The target is the flagellar biosynthesis protein FlgN from Fodinibius: MESKKAFTEFGKIIDRLGRLSDDLIEVIDKQIEAVVSSSGEDIEQYVEEYTHLRGVFKEQEHKFIDHLQTMLNNAGISSVEIRLESLKKAYPEKVNTISDWQAKLESQMETLKARHQKLNNLLEFAVEKNMQLMYSIYSLHNKKNTRYSAGGSKEEISSGIALNKEA

The starting binder is a 76-residue minibinder: MSPKSLQDAVDKGSSISMEEVKEKFELLGELMEELGIDPEEFVEIAEEALEDGEITPQEELKVVAKIYRLIKKASR

The two are predicted to dock like this:
């Protein structure tokens, strides 16, 4: 049956999106470790990996959209929004399957958002800590080397950085 | 669930506080100028990260990576 084959293929597309989401989460975990290790080189590597996987995810998402659109068109529902909820109306005998797909995608989206939030919290801390470290290292450098003497605002900026350190 | 929601989770993740991050990036640029560090490459990365009025975790990672490279260079 054409509808049965379409649903089997759509399920494979959703499974691939799930695996790609897991891969993206794993890369975020590597990014978190790289931030903790203070390794700019590792961060750059894992940002590049994330960018690559995002591109692969986008390609698979296009397949998801195209396949969903085709299934809705074949069911005579071409004028509605392209989403899984619309597919439930077209194929009431498949509501459980479609609902399982919705729950899986929503769970994966929430997991990915939560992992990004963990990374965001870490990055906020990392920026603050490294501002303090940069000030300490380069302030000693400036005392030995008077190359950067042009700014009349040295003291104000230094005070601002010292205040941020105590946050 | 819309396809845009999936892509937003992948591209943007959770929103972060734009005002606080923007202020910290601006202070870093000013600190680099005051300390005699050429801020050009850092400012370019930071400005790209803030271009949309919203910063993503992947954009902030690029900024942090640059900070780490500068610190490592100074620490030798």
């Amino acid at each position: 049956m054409e509808s049965k084959k379409a649903f089997t293929e759509f399920g494979k597309i959703i499974d691939r999106l799930g695996r790609l989401s897991d891969d993206l989460i794993e890369v975020i975990d590597k990014q978190i470790e790289a931030v903790v290790s203070s390794s700019g080189e590792d961060i750059e590597q894992y940002v590049e990996e994330y960018t690559h996987l995002r591109g692969v995810f986008k390609e698979q998402e296009h397949k998801f959209i195209d396949h969903l659109q085709t299934m809705l068109n074949n069911a005579g529902i071409s004028s509605v929004e392209i989403r899984l909820e619309s597919l439930k109306k077209a194929y009431p005998e498949k509501v459980n399957t479609i609902s399982d797909w919705q729950a899986k995608l929503e769970s994966q989206m929430e997991t990915l958002k939560a992992r990004h939030q963990k990374l965001n919290n870490l990055l906020e801390f990392a920026v603050e800590k490294n501002m303090q470290l940069m000030y300490s290292i380069y302030s000693l450098h400036n005392k030995k080397n008077t190359r950067y003497s042009a700014g009349g605002s040295k003291e104000e900026i230094s005070s601002g950085i010292a205040l941020n350190k105590e946050a | 669930m819309s396809p845009k929601s999936l892509q937003d989770a992948v591209d943007k993740g959770s929103s972060i506080s734009m005002e606080e991050v923007k202020e910290k990036f601006e202070l870093l640029g000013e600190l680099m100028e005051e300390l005699g560090i050429d801020p050009e490459e850092f400012v370019e990365i930071a400005e790209e990260a803030l271009e949309d009025g919203e910063i993503t975790p992947q954009e902030e990672l690029k900024v942090v990576a640059k900070i780490y490279r500068l610190i490592k260079k100074a620490s030798r």

The site is a broad, mostly helical surface. The binder's first helix lies along the target's R54, F57, F64 and M109, its second along the target's M131, M134 and Y138, and its fourth against the target's I43, V47 and L123. All structures and binding effects described here are computed, and none has been measured. Each design makes replacements in the template, the best binder so far, which is initially the starting sequence.

The M1E/E33R variant is predicted to bind far more weakly than the template. Binder M1 rests on the target's L105 and E106, while E33 has no lasting partner. The variant cannot be placed reliably on the target. A glutamate beside the target's E106 might be repelled, but either replacement could be responsible.

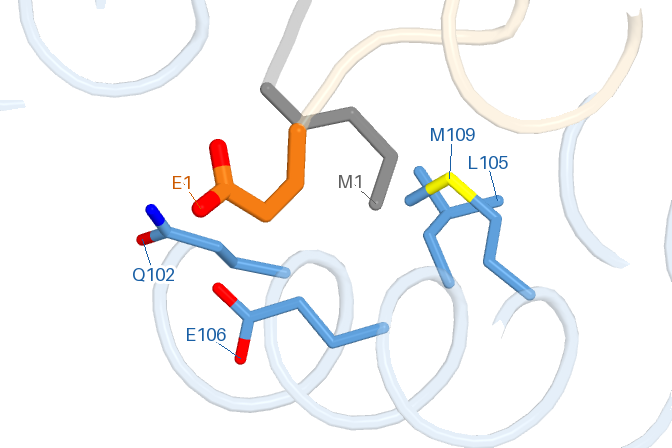
M1E is shown near the target's L105 and E106, with the old side chain gray, the new one orange and target residues blue. Only one of the repeated predictions is pictured each time, with dashes for its possible hydrogen bonds; some don't hold up in repeat predictions, and the text doesn't count them.

What E34Y/R69Y produces is much weaker predicted binding. Binder E34 only grazes the target, whereas R69 forms a salt bridge with the target's E44. Tyrosine cannot supply that positive charge, a plausible cost, although no dependable complex emerges to confirm it.

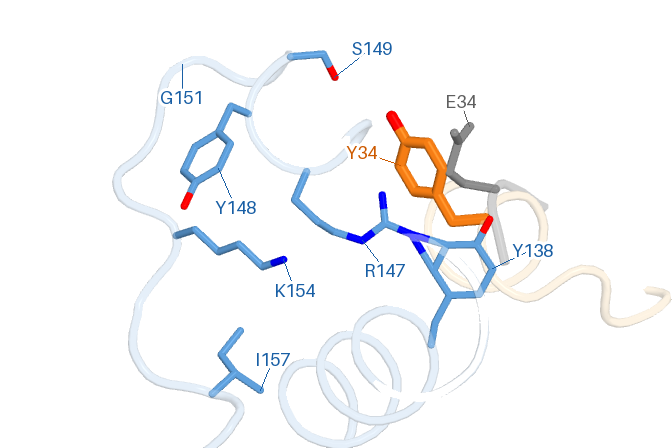
E34Y is shown with the target's Y138, Y148 and I157.

The G36S/I37M variant's predicted affinity is lower than the template's. Binder position 36 stays free of steady contact, and M37 leans on the target's Y138 as I37 does. The contacts do not explain the loss, though the loop may need glycine's backbone freedom.

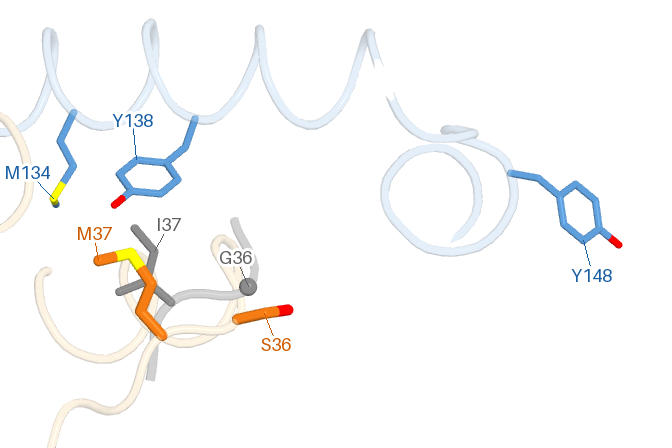
G36S and I37M are shown with the target's M134, Y138 and Y148.

E20N/L28S is expected to bind far less tightly than the template. Binder N20 removes a like-charge pairing with the target's E124, which in principle should help. However, L28 sits against the target's M131, and the small, polar serine hardly reaches M131 or M134. Binder Y68 also loses its packing against the target's V35. Lost hydrophobic contact is the likelier cause.

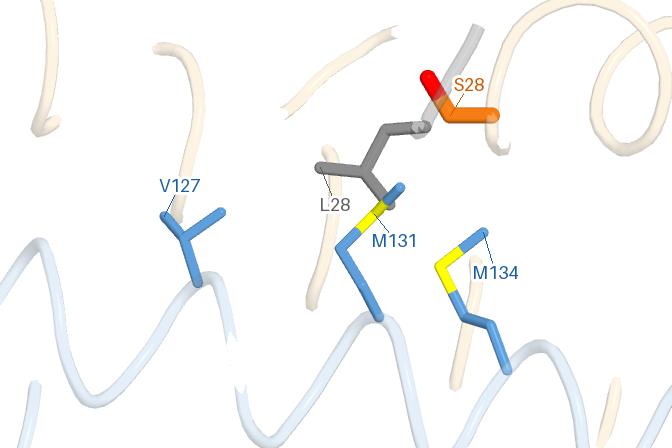
L28S is shown with the target's V127, M131 and M134.

With L28S/I37K, computed binding is much weaker, and the binder's placement becomes uncertain. The replacements remove hydrophobic partners of the target's M131 and Y138, respectively. Two large losses sharing L28S suggest that leucine matters, though neither isolates it.

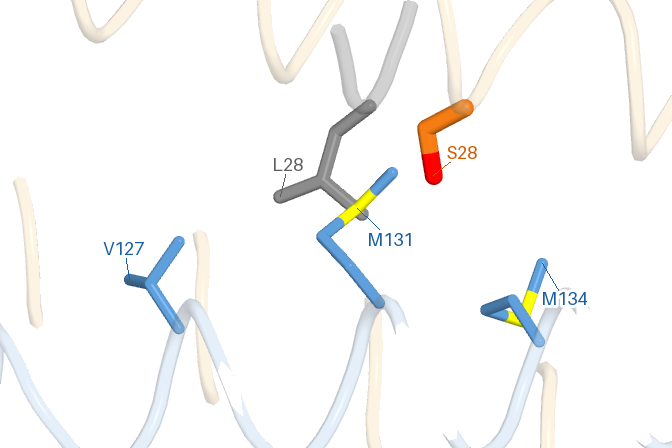
L28S is shown beside the target's V127, M131 and M134.

The modelled affinity of K24F/L61F is far below the template's. Binder K24 lies along the target's V127 and M131 and pairs with its E128, while L61 nestles among the target's Q31, I43, V47, L119 and L123. No reliable arrangement is found. One phenylalanine forfeits a salt bridge, and the other may overfill a pocket.

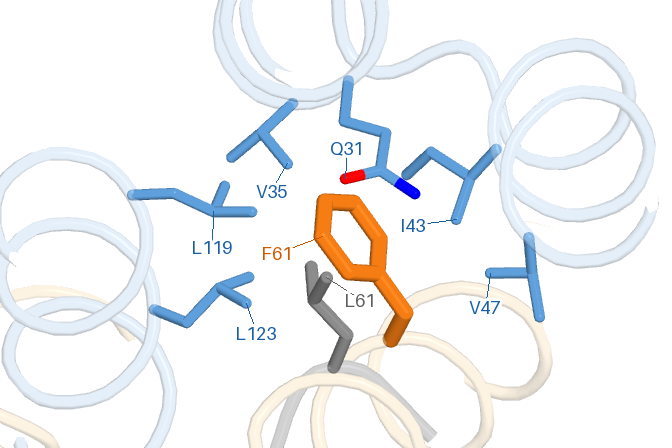
L61F is shown among the target's Q31, I43, V47, L119 and L123.

The E30T/G36A variant is predicted to bind much more weakly than the template. Neither original binder residue holds steadily to the target, and the variant has no trustworthy bound structure, so contacts offer no explanation. The binder's own shape may suffer, since threonine suits helices poorly and alanine restricts a loop more than glycine does.

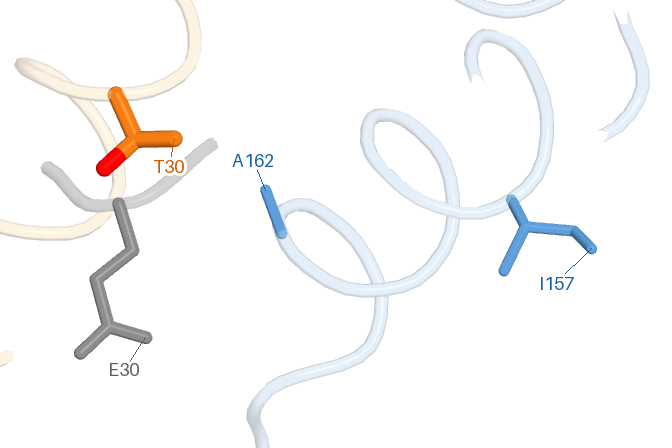
E30T is shown with the target's I157 and A162.

What G36Y/R69V yields is a large drop in predicted binding, again without a dependable complex. Valine cannot make the salt bridge to the target's E44, and tyrosine puts bulk in the binder's loop. Every replacement of G36 or R69 so far accompanies a loss, but always alongside another change.

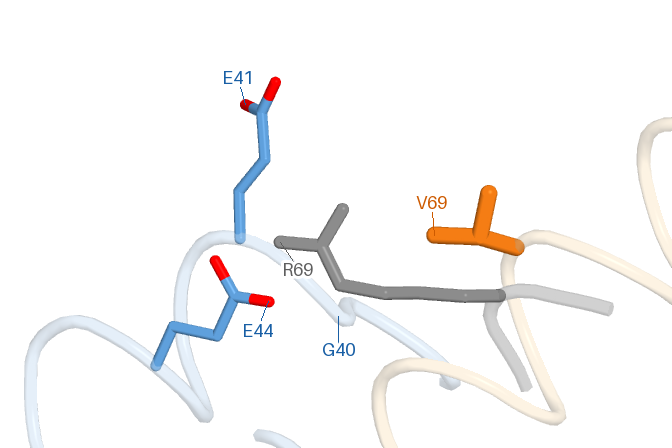
R69V is shown with the target's G40, E41 and E44.

The affinity of L35Q/E60L is computed to be about the same as the template's, so the template stays. Binder L35 touches the target's M134 and Y138, with a backbone hydrogen bond to N142. Q35 keeps Y138 and instead hydrogen-bonds to the target's H141 and M134 backbone, perhaps trading packing for polar contact. Binder L60 meets the target's L123 just as E60 does.

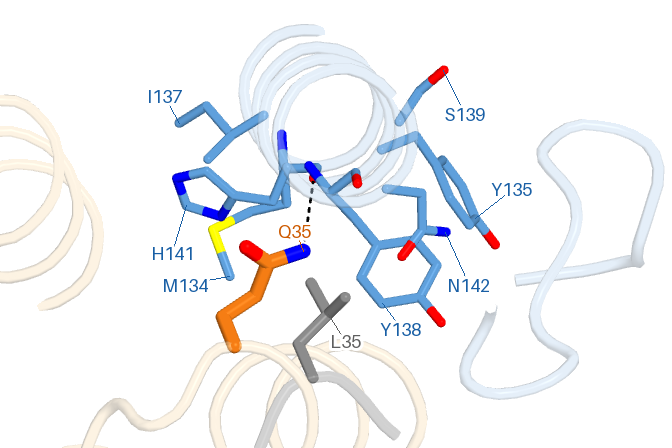
L35Q is shown with the target's M134, Y138, H141 and N142.

V10S/A74S is expected to bind more weakly than the template. Binder V10 fits against the target's L24, R54 and F57, whereas serine packs only against F57 and shifts a backbone hydrogen bond from Y50 to R54. Binder S74 retains the target's Y138. Elsewhere, backbone hydrogen bonds come and go, and packing against the target's K113 and L123 is reduced. The underfilled space at position 10 is a reasonable suspect.

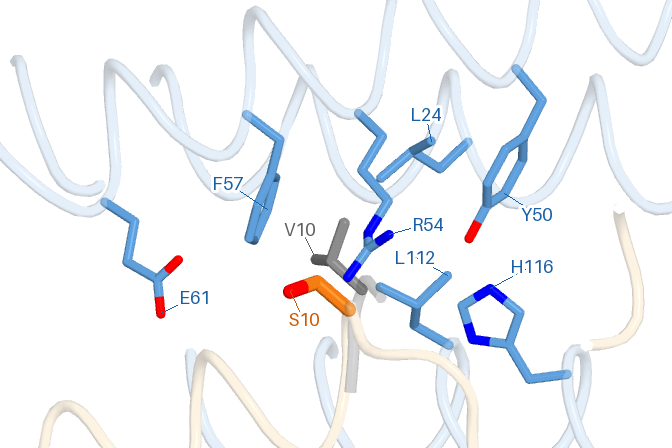
V10S is shown with the target's L24, Y50, R54 and F57.

D11N/L27F gives much weaker predicted binding. Neutral asparagine cannot reproduce the salt bridge from binder D11 to the target's R54, and phenylalanine adds bulk where L27 merely brushes the target's M131. With the complex unresolved, the two effects cannot be separated.

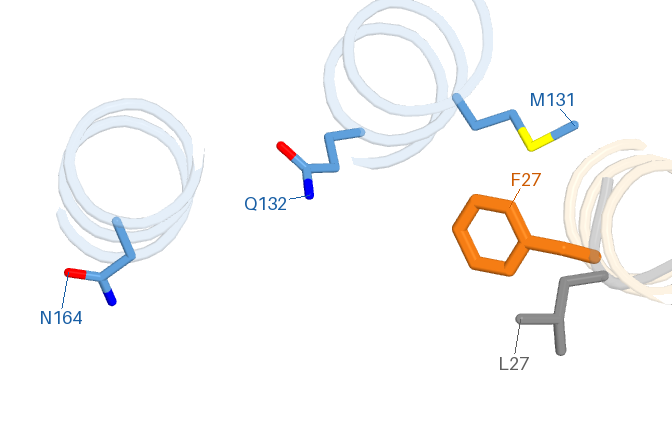
L27F is shown with the target's M131, Q132 and N164.

For L6M/L35I, modelled affinity is higher than the template's. Binder L6 contacts the target's F64, and the longer, flexible methionine also reaches F57 and M109. Binder I35 keeps the target's M134 and Y138 and adds I137, though the bond to N142 goes and binder Y68 loses the target's N130. Broader hydrophobic contact at either position may explain the gain. This design becomes the template.

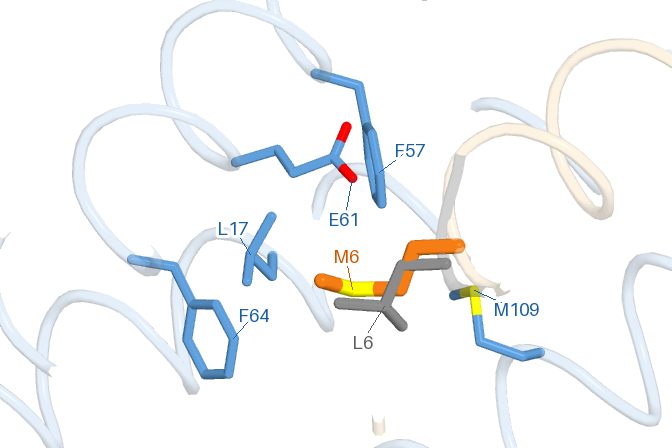
L6M is shown with the target's L17, F57, F64 and M109.

The Y68F/I71L variant is predicted to bind on par with the template, which is retained. Binder F68 gives up a hydrogen bond to the backbone of the target's V35 but still lies against V35, S38, G40 and I43. Binder L71, like I71, meets the target's N130 and M134. The ring at 68 appears to matter more than its hydroxyl.

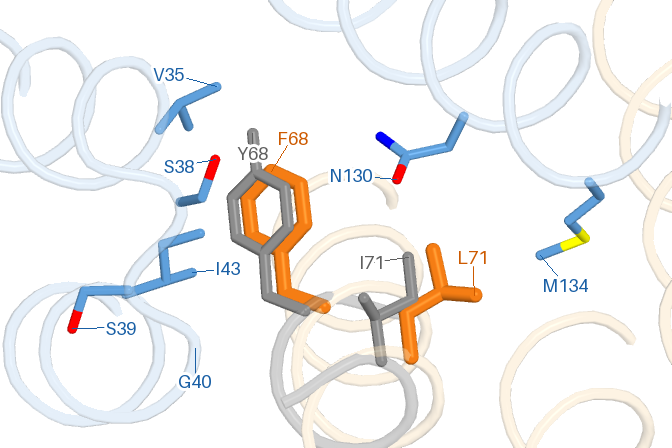
Y68F and I71L are shown with the target's V35, G40, I43, N130 and M134.

What L61I/K62L produces is weaker computed binding. Binder I61 gains the target's V35 but loses V47 and L119, while L62 touches V47 as K62 does. Binder Y68 exchanges the target's G40 for N130. Isoleucine branches closer to the backbone than leucine and may fit this pocket less well, although the lost lysine charge could also contribute.

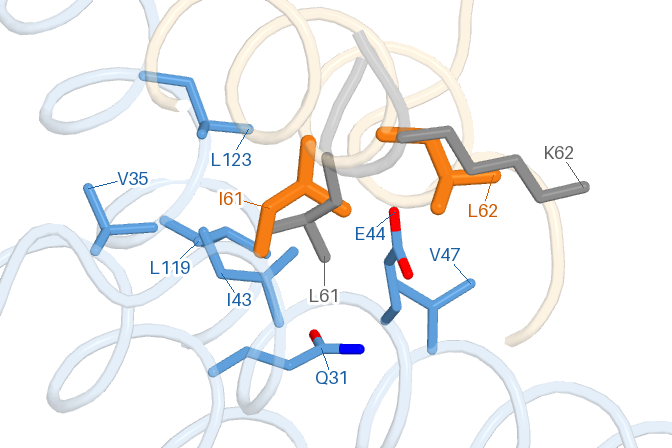
L61I and K62L are shown with the target's V35, I43, V47 and L119.

The predicted affinity of V64A/Y68H is far lower than the template's, and its position on the target is uncertain. Alanine shortens the binder side chain facing the target's L123. Histidine offers the target's V35 and I43 a smaller, more polar ring than tyrosine or phenylalanine. Both could erode hydrophobic packing.

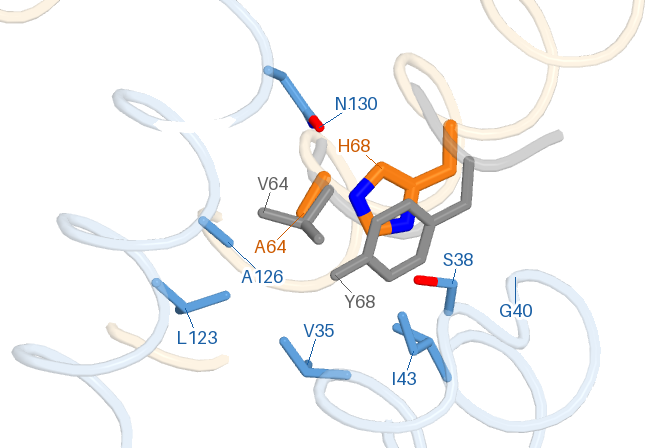
V64A and Y68H are shown with the target's V35, I43 and L123.

S5E/E60Y is expected to bind more tightly than the template. Binder S5 only skims the target's K113, whereas E5 forms a salt bridge with its R83. Nearby, binder M1 gains backbone hydrogen bonds to the target's L84 and E85, and S2 settles against R83. Binder Y60 extends from the target's L123 to E124 and V127, a reach that neither glutamate nor leucine shows. Either replacement may drive the gain, and both enter the template.

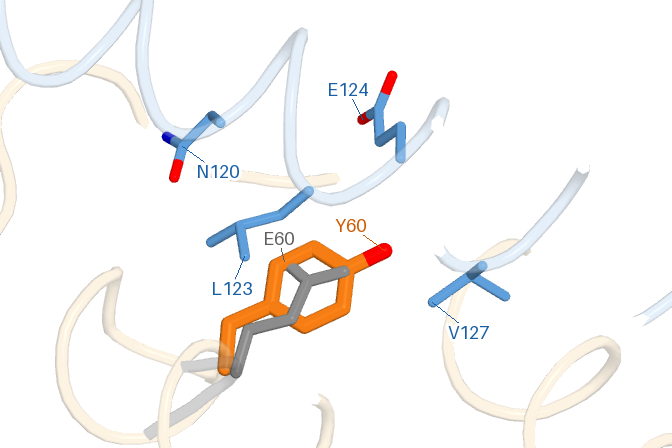
E60Y is shown with the target's N120, L123, E124 and V127.

With S14A/I71L, modelled binding is essentially unaltered, and neither replacement is kept. Binder A14 stays against the target's Q117 without serine's hydrogen bond, suggesting that this bond adds little. Binder L71 again preserves contact with the target's N130 and M134.

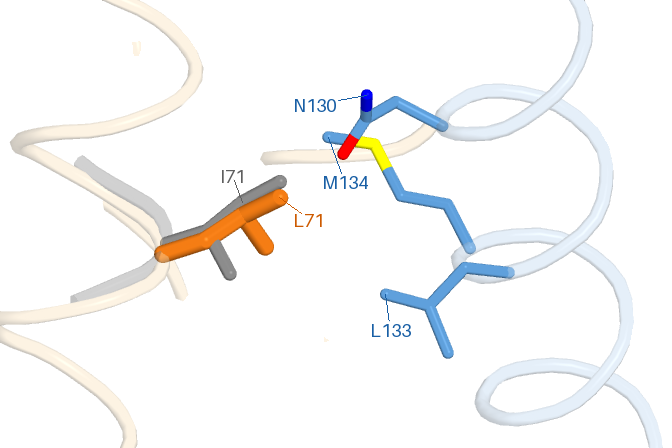
I71L is shown with the target's N130, L133 and M134.

The best design overall carries S5E/L6M/L35I/E60Y and is predicted to bind far better than the start, with a confidently modelled interface: MSPKEMQDAVDKGSSISMEEVKEKFELLGELMEEIGIDPEEFVEIAEEALEDGEITPQEYLKVVAKIYRLIKKASR

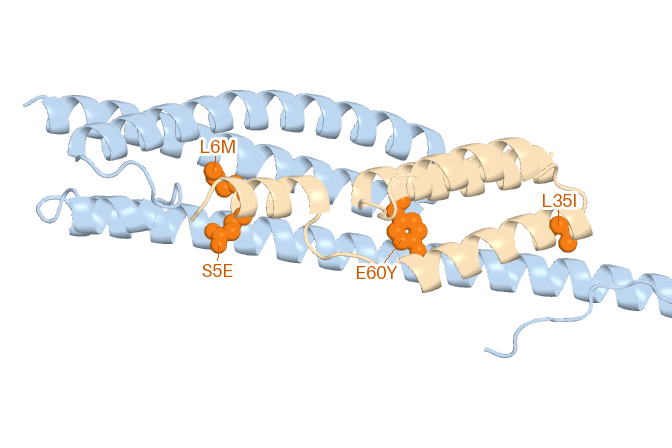
The final complex shows the target in pale blue, the binder in pale orange and the side chains that differ from the start as orange spheres.

The predictions favor well-fitted hydrophobic side chains along all three contacting helices, though paired replacements leave individual contributions uncertain. In the binder's first helix, these are M6 against the target's F57, F64 and M109, and V10 beside its L24. In the second, L28 and I35 cover the target's M131, M134, I137 and Y138, although glutamine seems tolerable at 35. In the fourth, L61 fills the pocket by the target's I43, V47 and L119, Y60 and V64 cover L123, position 68 takes tyrosine or phenylalanine, and 71 takes isoleucine or leucine.

They also favor complementary charges, pairing binder E5, D11, K24 and R69 with the target's R83, R54, E128 and E44, respectively. The changes to avoid, by these predictions, are removing those charges, making hydrophobic anchors smaller or more polar, reshaping L61, and disturbing the binder's loop at G36 and I37.